# Fitting a helical minibinder to the Ixo r 2 surface

The surface this binder covers is mostly nonpolar. On one side is a stretch of strand and loop rich in isoleucine, valine and proline; on the other is a proline-rich loop that carries a glutamate. Both belong to the mite group 2 allergen-like protein Ixo r 2 from Hyalella azteca, and the binder is a helical miniprotein of 85 residues.

Target sequence: MKSTLALLLVALAHAVLATEFQDCGSEALTVALEVESCDIPPCIVKRGDTLSATILFTADHDVETMTAAVTANIGGIEVPWPGFDDNACAYLLDGCPVAGGSLANWTYPVEVLPEYPPITTLATFRLLHDGDVHDEVCLQVPVTIV

Starting design: NNNDDSEEREELMRQIREQMRQIRELLREQERRDRNREMREFIEEIYEILRDLEERGRGRLRHPDLFLEFLRELRERIMEKFRQQ

The two are predicted to dock like this:
């Protein structure tokens, strides 16, 4: 009973410190984002830095494997972003499979490559399953690369 | 074989410059056609991005292969946008 209350208080603390985002069709029951040093977008990211990004989500059903995908919106077109490791299972705290109803933690060390263009864009992050057809997580965050 | 690494890098830089040239040609060809305001604004946005990328490409790129991959994806998506008009 005390342990349940403590878990709720930790979850609420994470929600207060989370990064604002727009959900773009997540199947997950809950989704929260924390980007290092970013509370209110646009997230200012400096080329050459590495920053931590965490997605906490409650899976809506059992998921055997997951793929991560990132795109940037440039003038209304979506451009796949190179250099991301698309094996989401490797960055889930408890790995795959993910049990339905469980809270999962995907944490990724984002390297902002010096080669990235210095743009302001709407970034779309997806955690996909079932042959990349279903968005367990879909979130959008404005990012400014400096 | 240190010369092989330098030759691979020079080839990547050549391909990078070629991709940038091809994107500029796509934009110039589209500019010659009558275009609405949205298309002109899109083309101007891409020119600004290319200008900055050219300045960065004159410096030493840490990951020229990823830079080339980005340019190829950008070019492909621009071509798709122009086809859908």
């Amino acid at each position: 009973m005390k342990s349940t209350l403590a878990l709720l208080l930790v979850a609420l603390a994470h929600a207060v410190l989370a990064t604002e985002f727009q959900d773009c069709g997540s199947e997950a029951l809950t989704v929260a984002l924390e980007v290092e040093s970013c509370d209110i977008p646009p997230c200012i990211v400096k080329r050459g830095d590495t920053l931590s990004a965490t997605i906490l989500f409650t899976a809506d059903h059992d998921v055997e494997t997951m793929t991560a995908a990132v795109t940037a919106n440039i003038g209304g077109i979506e451009v796949p972003w190179p250099g991301f490791d698309d094996n989401a299972c490797a960055y889930l705290l408890d790995g795959c499979p993910v049990a339905g109803g469980s809270l999962a933690n995907w944490t990724y060390p984002v390297e902002v490559l010096p080669e990235y263009p210095p743009i302001t864009t709407l970034a779309t992050f997806r955690l996909l399953h079932d042959g990349d057809v279903h968005d367990e997580v879909c979130l959008q965050v404005p990012v400014t690369i400096v | 074989n240190n010369n092989d690494d330098s030759e691979e890098r020079e080839e990547l830089m050549r391909q990078i410059r070629e991709q940038m040239r091809q994107i500029r040609e796509l934009l110039r060809e589209q500019e010659r056609r009558d275009r609405n305001r949205e298309m002109r604004e899109f083309i101007e946005e891409i020119y600004e991005i290319l200008r900055d990328l050219e300045e960065r490409g004159r410096g030493r790129l840490r990951h020229p292969d990823l830079f080339l991959e980005f340019l190829r994806e950008l070019r492909e998506r621009i071509m798709e946008k122009f086809r859908q008009q």

At the start, the binder's second helix reaches from the target's Gly75 and Ile77 across to its Pro114, Pro117, Pro118 and Ile119. The binder loop that follows runs past the target's Glu115, and the third helix lies along the target's Ile77 to Gly83.

All the structures and binding changes here are computed by a model that predicts structures and rates their interfaces, and none comes from an experiment. Each step makes one edit to the working design, meaning the best design so far, and is judged against it.

## The second helix at the proline-rich loop

Step 1 is D52Y, and the model finds the result more likely to bind. The binder's Asp52 rests against the target's Pro118, and the new tyrosine does the same. An aromatic ring can lie against a proline ring, whereas a carboxylate prefers water, so a better match of surfaces is a reasonable explanation. Elsewhere, the binder's Arg56 is no longer near the target's like-charged Arg47, which may also help, and the binder's Phe70 loses touch with the target's Pro117. Tyr52 joins the working design.

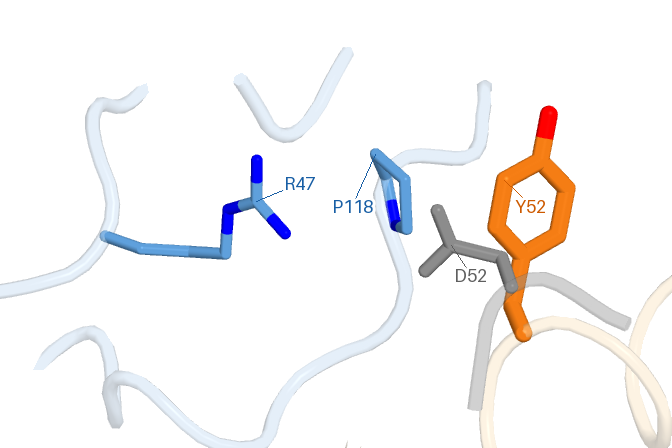
D52Y beside the target's Arg47 and Pro118, with the old side chain in gray, the new one in orange and target residues in blue. Each close-up shows one of several predicted models, with close polar atoms joined by dashes; the description keeps to bonds found in a majority of the models.

## The third helix along the strand

Step 2, L74E, makes the design far less likely to bind, by the model. The binder's Leu74 sits in the third helix and leans on the target's Val79. With glutamate there, the model cannot place the binder with confidence, so there are no new contacts to read. The edit probably spoils a close nonpolar fit, with the added cost of bringing a charge against valine. Leucine stays.

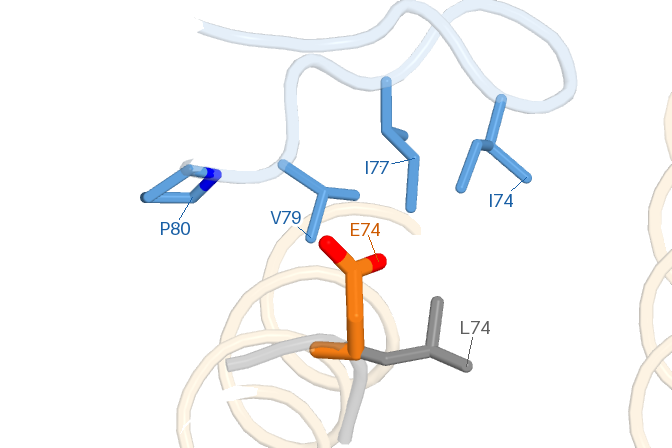
L74E, overlaid on the earlier design's pose, with the target's Ile74, Ile77, Val79 and Pro80.

Step 3 tries E73D, and the predicted chance of binding rises. Both the old glutamate and the new aspartate touch the target's Pro80. The edit keeps the negative charge and shortens the side chain by a carbon. A shorter acid may sit more comfortably beside the proline, but the contacts themselves do not explain the gain. Asp73 is carried forward.

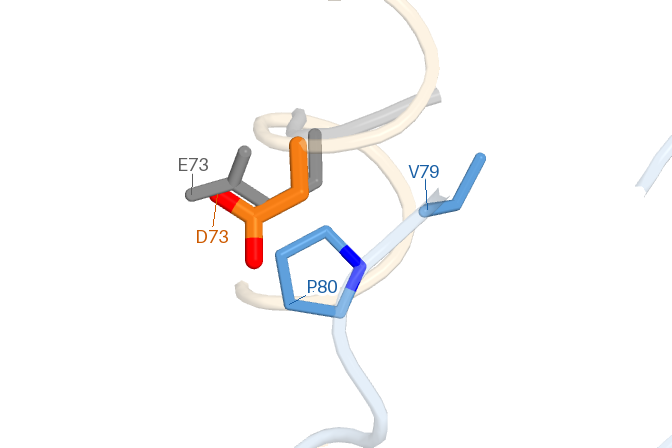
E73D next to the target's Val79 and Pro80.

With R77W in step 4, the model rates binding as much less likely. The binder's Arg77, further along the third helix, hydrogen-bonds to the backbone of the target's Glu78 while lying against its Val79 and Pro80. Arginine suits an exposed strand because its hydrocarbon stem can cover nonpolar groups as its tip reaches a backbone carbonyl. The tryptophan variant has no reliable pose, perhaps because a rigid, bulky ring cannot do both jobs. The edit is dropped.

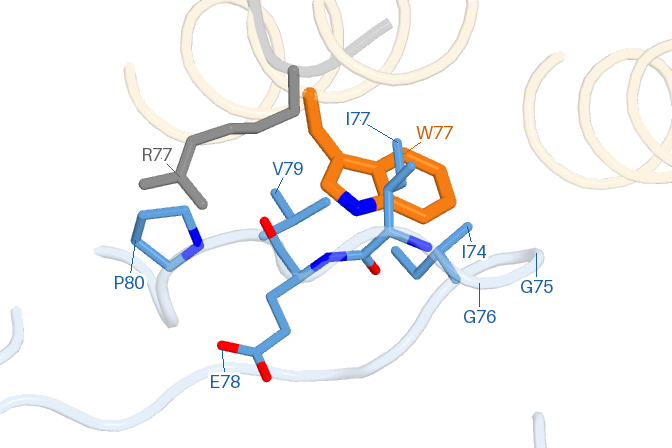
R77W, superimposed on the earlier design's pose, alongside the target's Ile74 through Pro80.

## The end of the second helix

Step 5 introduces R56I, which leaves the design less likely to bind in the model. In the working design, the binder's Arg56 lies against the target's Glu115, and isoleucine keeps that contact. What it gives up is a long, positively charged side chain beside an acid. No salt bridge is modelled at this stage, so the charge explanation is tentative. Arg56 remains.

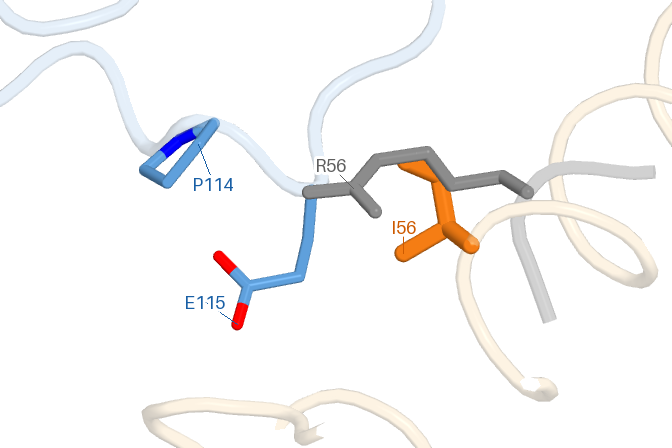
R56I with the target's Pro114 and Glu115.

## The strand around Glu78

In step 6, R77L sharply lowers the predicted likelihood of binding. Leucine still reaches the target's Val79, but the arginine's contact with the target's Pro80 and its hydrogen bond to the Glu78 backbone are gone. Leucine has no polar tip to make such a bond. Nonpolar contact alone appears to be a poor substitute here, and the working design keeps its arginine.

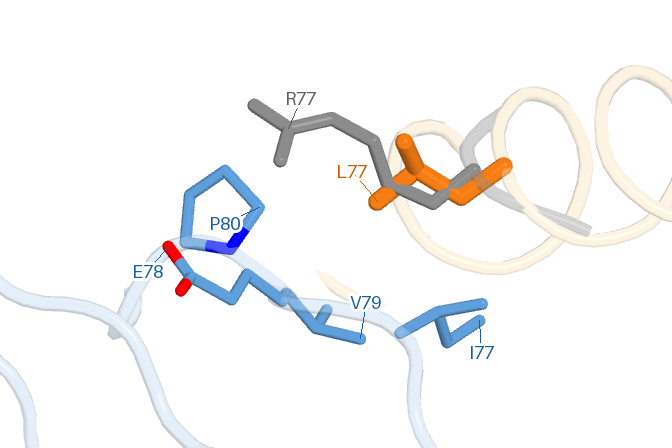
R77L facing the target's Ile77, Glu78, Val79 and Pro80.

## The middle of the second helix

Step 7 is I49V, and by the model this design is more likely to bind. The binder's Ile49 presses on the target's Ile74, while the smaller valine only grazes the target's Ile74 and Ile119. Less contact therefore comes with a better prediction. Removing a carbon may give the neighboring side chains room to settle, although the contacts do not show this. Val49 joins Tyr52 and Asp73 in the working design.

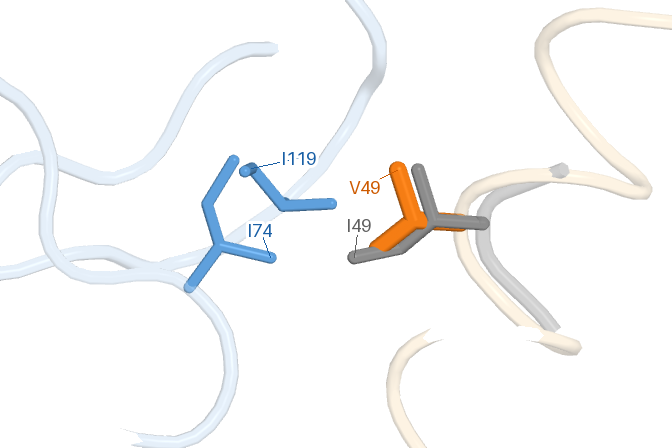
I49V near the target's Ile74 and Ile119.

## The loop between the helices

R62K, in step 8, comes out less likely to bind in the prediction. The binder's Arg62 lies on the target's Pro114 and uses its own backbone to hydrogen-bond with the target's Glu115. Lysine keeps the hydrogen bond, which needs no particular side chain, but loses the proline contact. Since the charge is unchanged, arginine's broad, flat tip may be what matters. Elsewhere, the binder's Arg77 gains contact with the target's Glu78, and the binder's Phe70 parts from the target's Trp81. The edit is not kept.

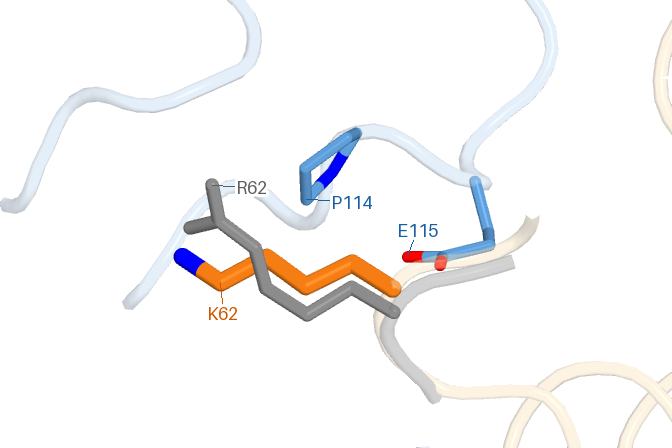
R62K beside the target's Pro114 and Glu115.

## The contact with Val79

Step 9 tests L74K, and binding becomes far less likely according to the model. In place of the binder's Leu74 resting on the target's Val79, there is no arrangement the model trusts. Both signs of charge have now fared badly here, which suggests a need for nonpolar fit that neither can meet. The working design is unchanged.

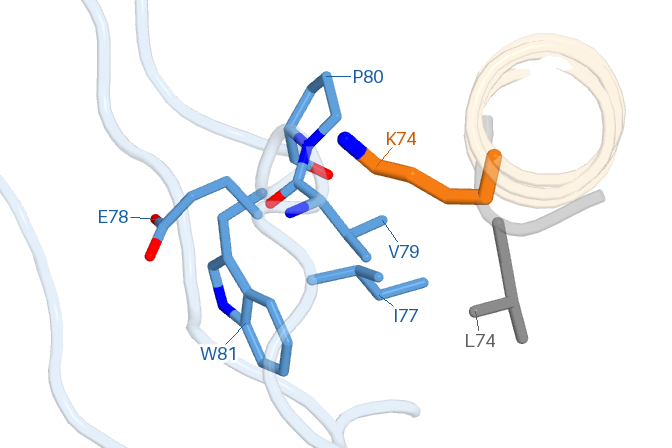
L74K, laid over the earlier design's pose, with the target's Ile77 through Trp81.

For step 10 the edit is L74M, and the model again sees a much lower chance of binding. Methionine is nonpolar and still touches the target's Val79. The binder's Leu66 and Arg77 even pick up contacts with the target's Leu113 and Ile77, respectively, though its Phe70 leaves the target's Trp81. These changes hardly account for so large a drop. Taken together, the variants suggest that leucine's compact, branched shape matters as well as its lack of charge. Leu74 stays.

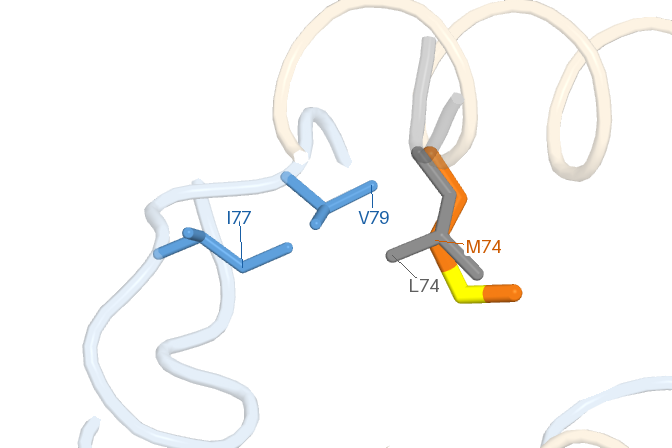
L74M near the target's Ile77 and Val79.

## Around Glu115

Step 11, R56N, gives a design the model considers less likely to bind. The binder's Arg56 now forms a salt bridge with the target's Glu115 and a hydrogen bond to the backbone of its Pro114. The shorter, neutral asparagine replaces these with a hydrogen bond to the Glu115 backbone. The binder's Leu61 and Leu66 gain contact with the target's Glu115 and Leu113, respectively, while its Phe70 loses the target's Trp81. Polarity without arginine's reach and charge seems insufficient, and the edit is set aside.

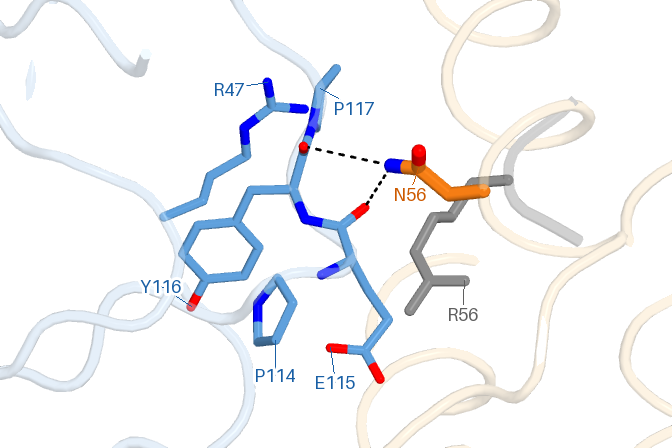
R56N with the target's Arg47 and Pro114 through Pro117.

F67Y follows in step 12, and the modelled likelihood of binding falls steeply. The binder's Phe67, in the third helix, lies against the target's Glu115, as does the tyrosine. New contacts appear between the binder's Arg56, Leu66 and Glu69 and the target's Pro114, Leu113 and Pro82, respectively, and the binder's Phe70 again loses the target's Trp81. The added hydroxyl may lack room or a hydrogen-bonding partner, but the contacts leave the cause open. Phenylalanine is retained.

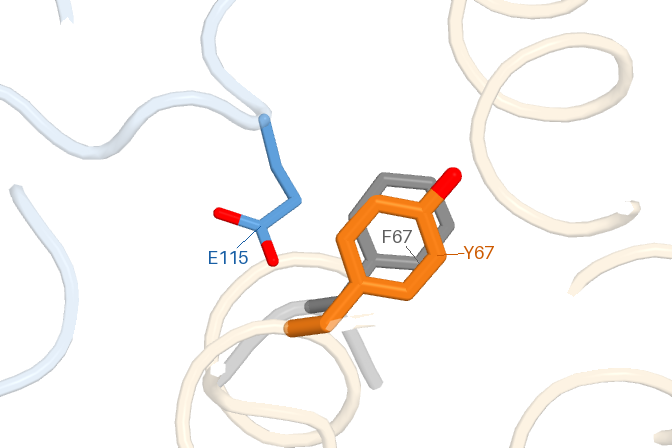
F67Y against the target's Glu115.

## The strand beside Pro80

Step 13 makes R77G, which the model judges less likely to bind. The binder's Arg77 bonds to the backbone of the target's Glu78 and covers its Pro80, whereas glycine only brushes the target's Ile77. The binder's His63, Phe70 and Leu74 also lose their respective contacts with the target's Leu113, Trp81 and Val79. Even so, the setback is milder than those with tryptophan or leucine, possibly because an ill-fitting side chain costs more than an absent one. Arg77 stays in place.

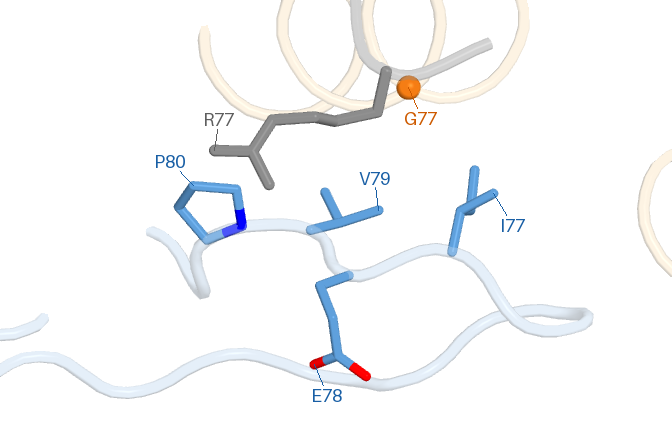
R77G opposite the target's Ile77 through Pro80.

In step 14, R77I is predicted to be far less likely to bind. The working design's arginine holds the target's Glu78 backbone and Pro80, but the isoleucine variant yields no dependable placement. Like leucine, isoleucine offers nonpolar bulk with no side-chain hydrogen bond, which probably suits this strand poorly. It is discarded.

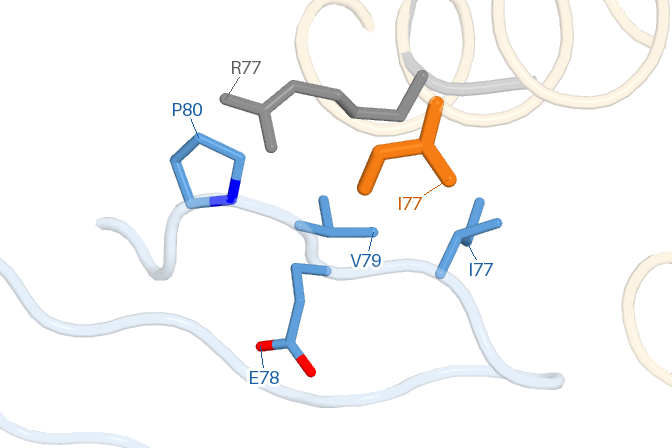
R77I, overlaid on the earlier design's pose, with the target's Ile77 through Pro80.

## Between Pro114 and Glu115

Step 15 is R56K, and the model's prospects for binding drop a long way. Lysine touches the target's Glu115 but makes neither the arginine's salt bridge nor its hydrogen bond to the target's Pro114 backbone. The binder's Leu66 gains the target's Leu113, and its Phe70 loses the target's Trp81. Positive charge alone is apparently not enough: arginine's forked tip can serve an acid and a backbone carbonyl together. Why lysine fares worse than the neutral replacements is unclear from the contacts. The working design keeps Arg56.

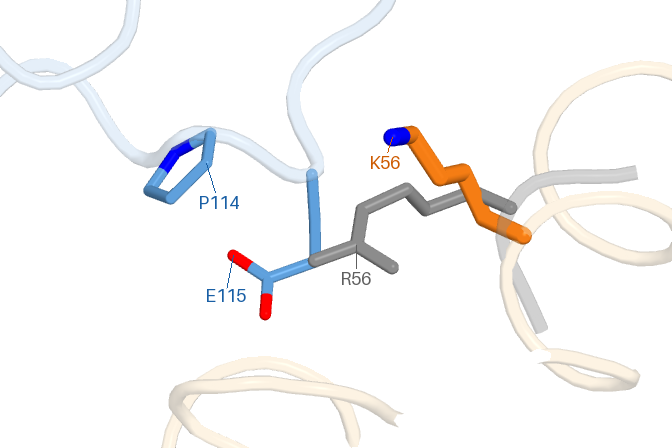
R56K beside the target's Pro114 and Glu115.

## The strand from Ile77 to Pro80

Step 16 repeats R77L, now with Val49 present, and the design is much less likely to bind, by the model. Leucine again touches the target's Val79 in place of the arginine's Pro80 contact and Glu78 backbone bond. The binder also shifts on the target, and its Phe70 and Leu74 come away from the target's Trp81 and Val79, respectively. This suggests that the arginine helps position the third helix, and it stays.

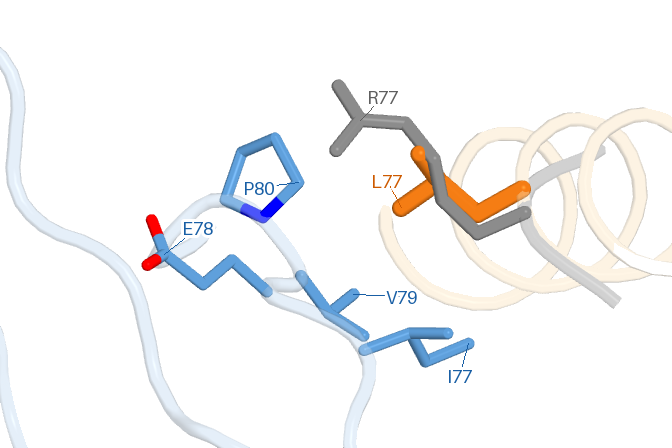
R77L alongside the target's Ile77, Glu78, Val79 and Pro80.

## What the surface asks of a binder

The best design overall is the one from step 7, carrying I49V, D52Y and E73D. The model places it confidently and finds it far more likely to bind than the starting design.

Final design: NNNDDSEEREELMRQIREQMRQIRELLREQERRDRNREMREFIEEIYEVLRYLEERGRGRLRHPDLFLEFLRDLRERIMEKFRQQ

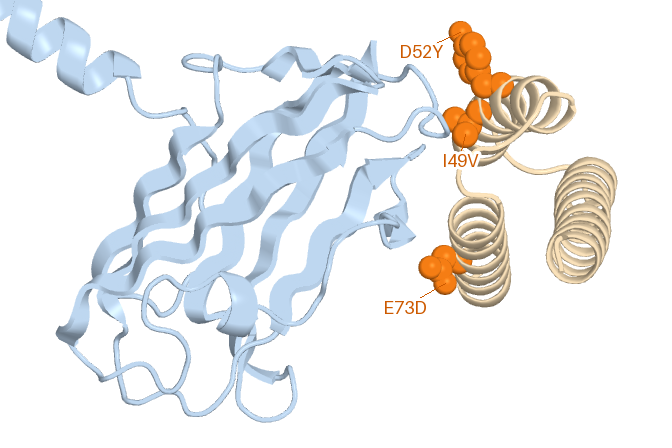
The whole final complex, with the target in pale blue, the binder in pale orange and the side chains that differ from the start as orange spheres.

The predictions favor a nonpolar center with an arginine on either side. In the center, the binder's Leu74 meets the target's Val79, and its Phe70 covers the target's Ile74, Val79, Trp81 and Pro82. The binder's Arg77 holds the target's Glu78 backbone, and its Arg56 engages the target's Pro114 backbone and Glu115. Nearby, the model prefers arginine at binder position 62 over the target's Pro114, and phenylalanine at 67 against the target's Glu115. The binder's Phe42, Glu45, His63, Leu66 and Lys81 complete the interface, but like Phe70 they were never edited, so their preferences are untested.

The predicted gains come from an aromatic ring at binder position 52 against the target's Pro118, a shorter acid at 73 beside its Pro80, and a smaller nonpolar side chain at 49. The predictions argue against charge at binder position 74 and against nonpolar bulk at 77. They also warn against assuming that similar residues are interchangeable: methionine for Leu74, tyrosine for Phe67, and lysine for Arg56 or Arg62 all leave the binder less likely to bind in the model.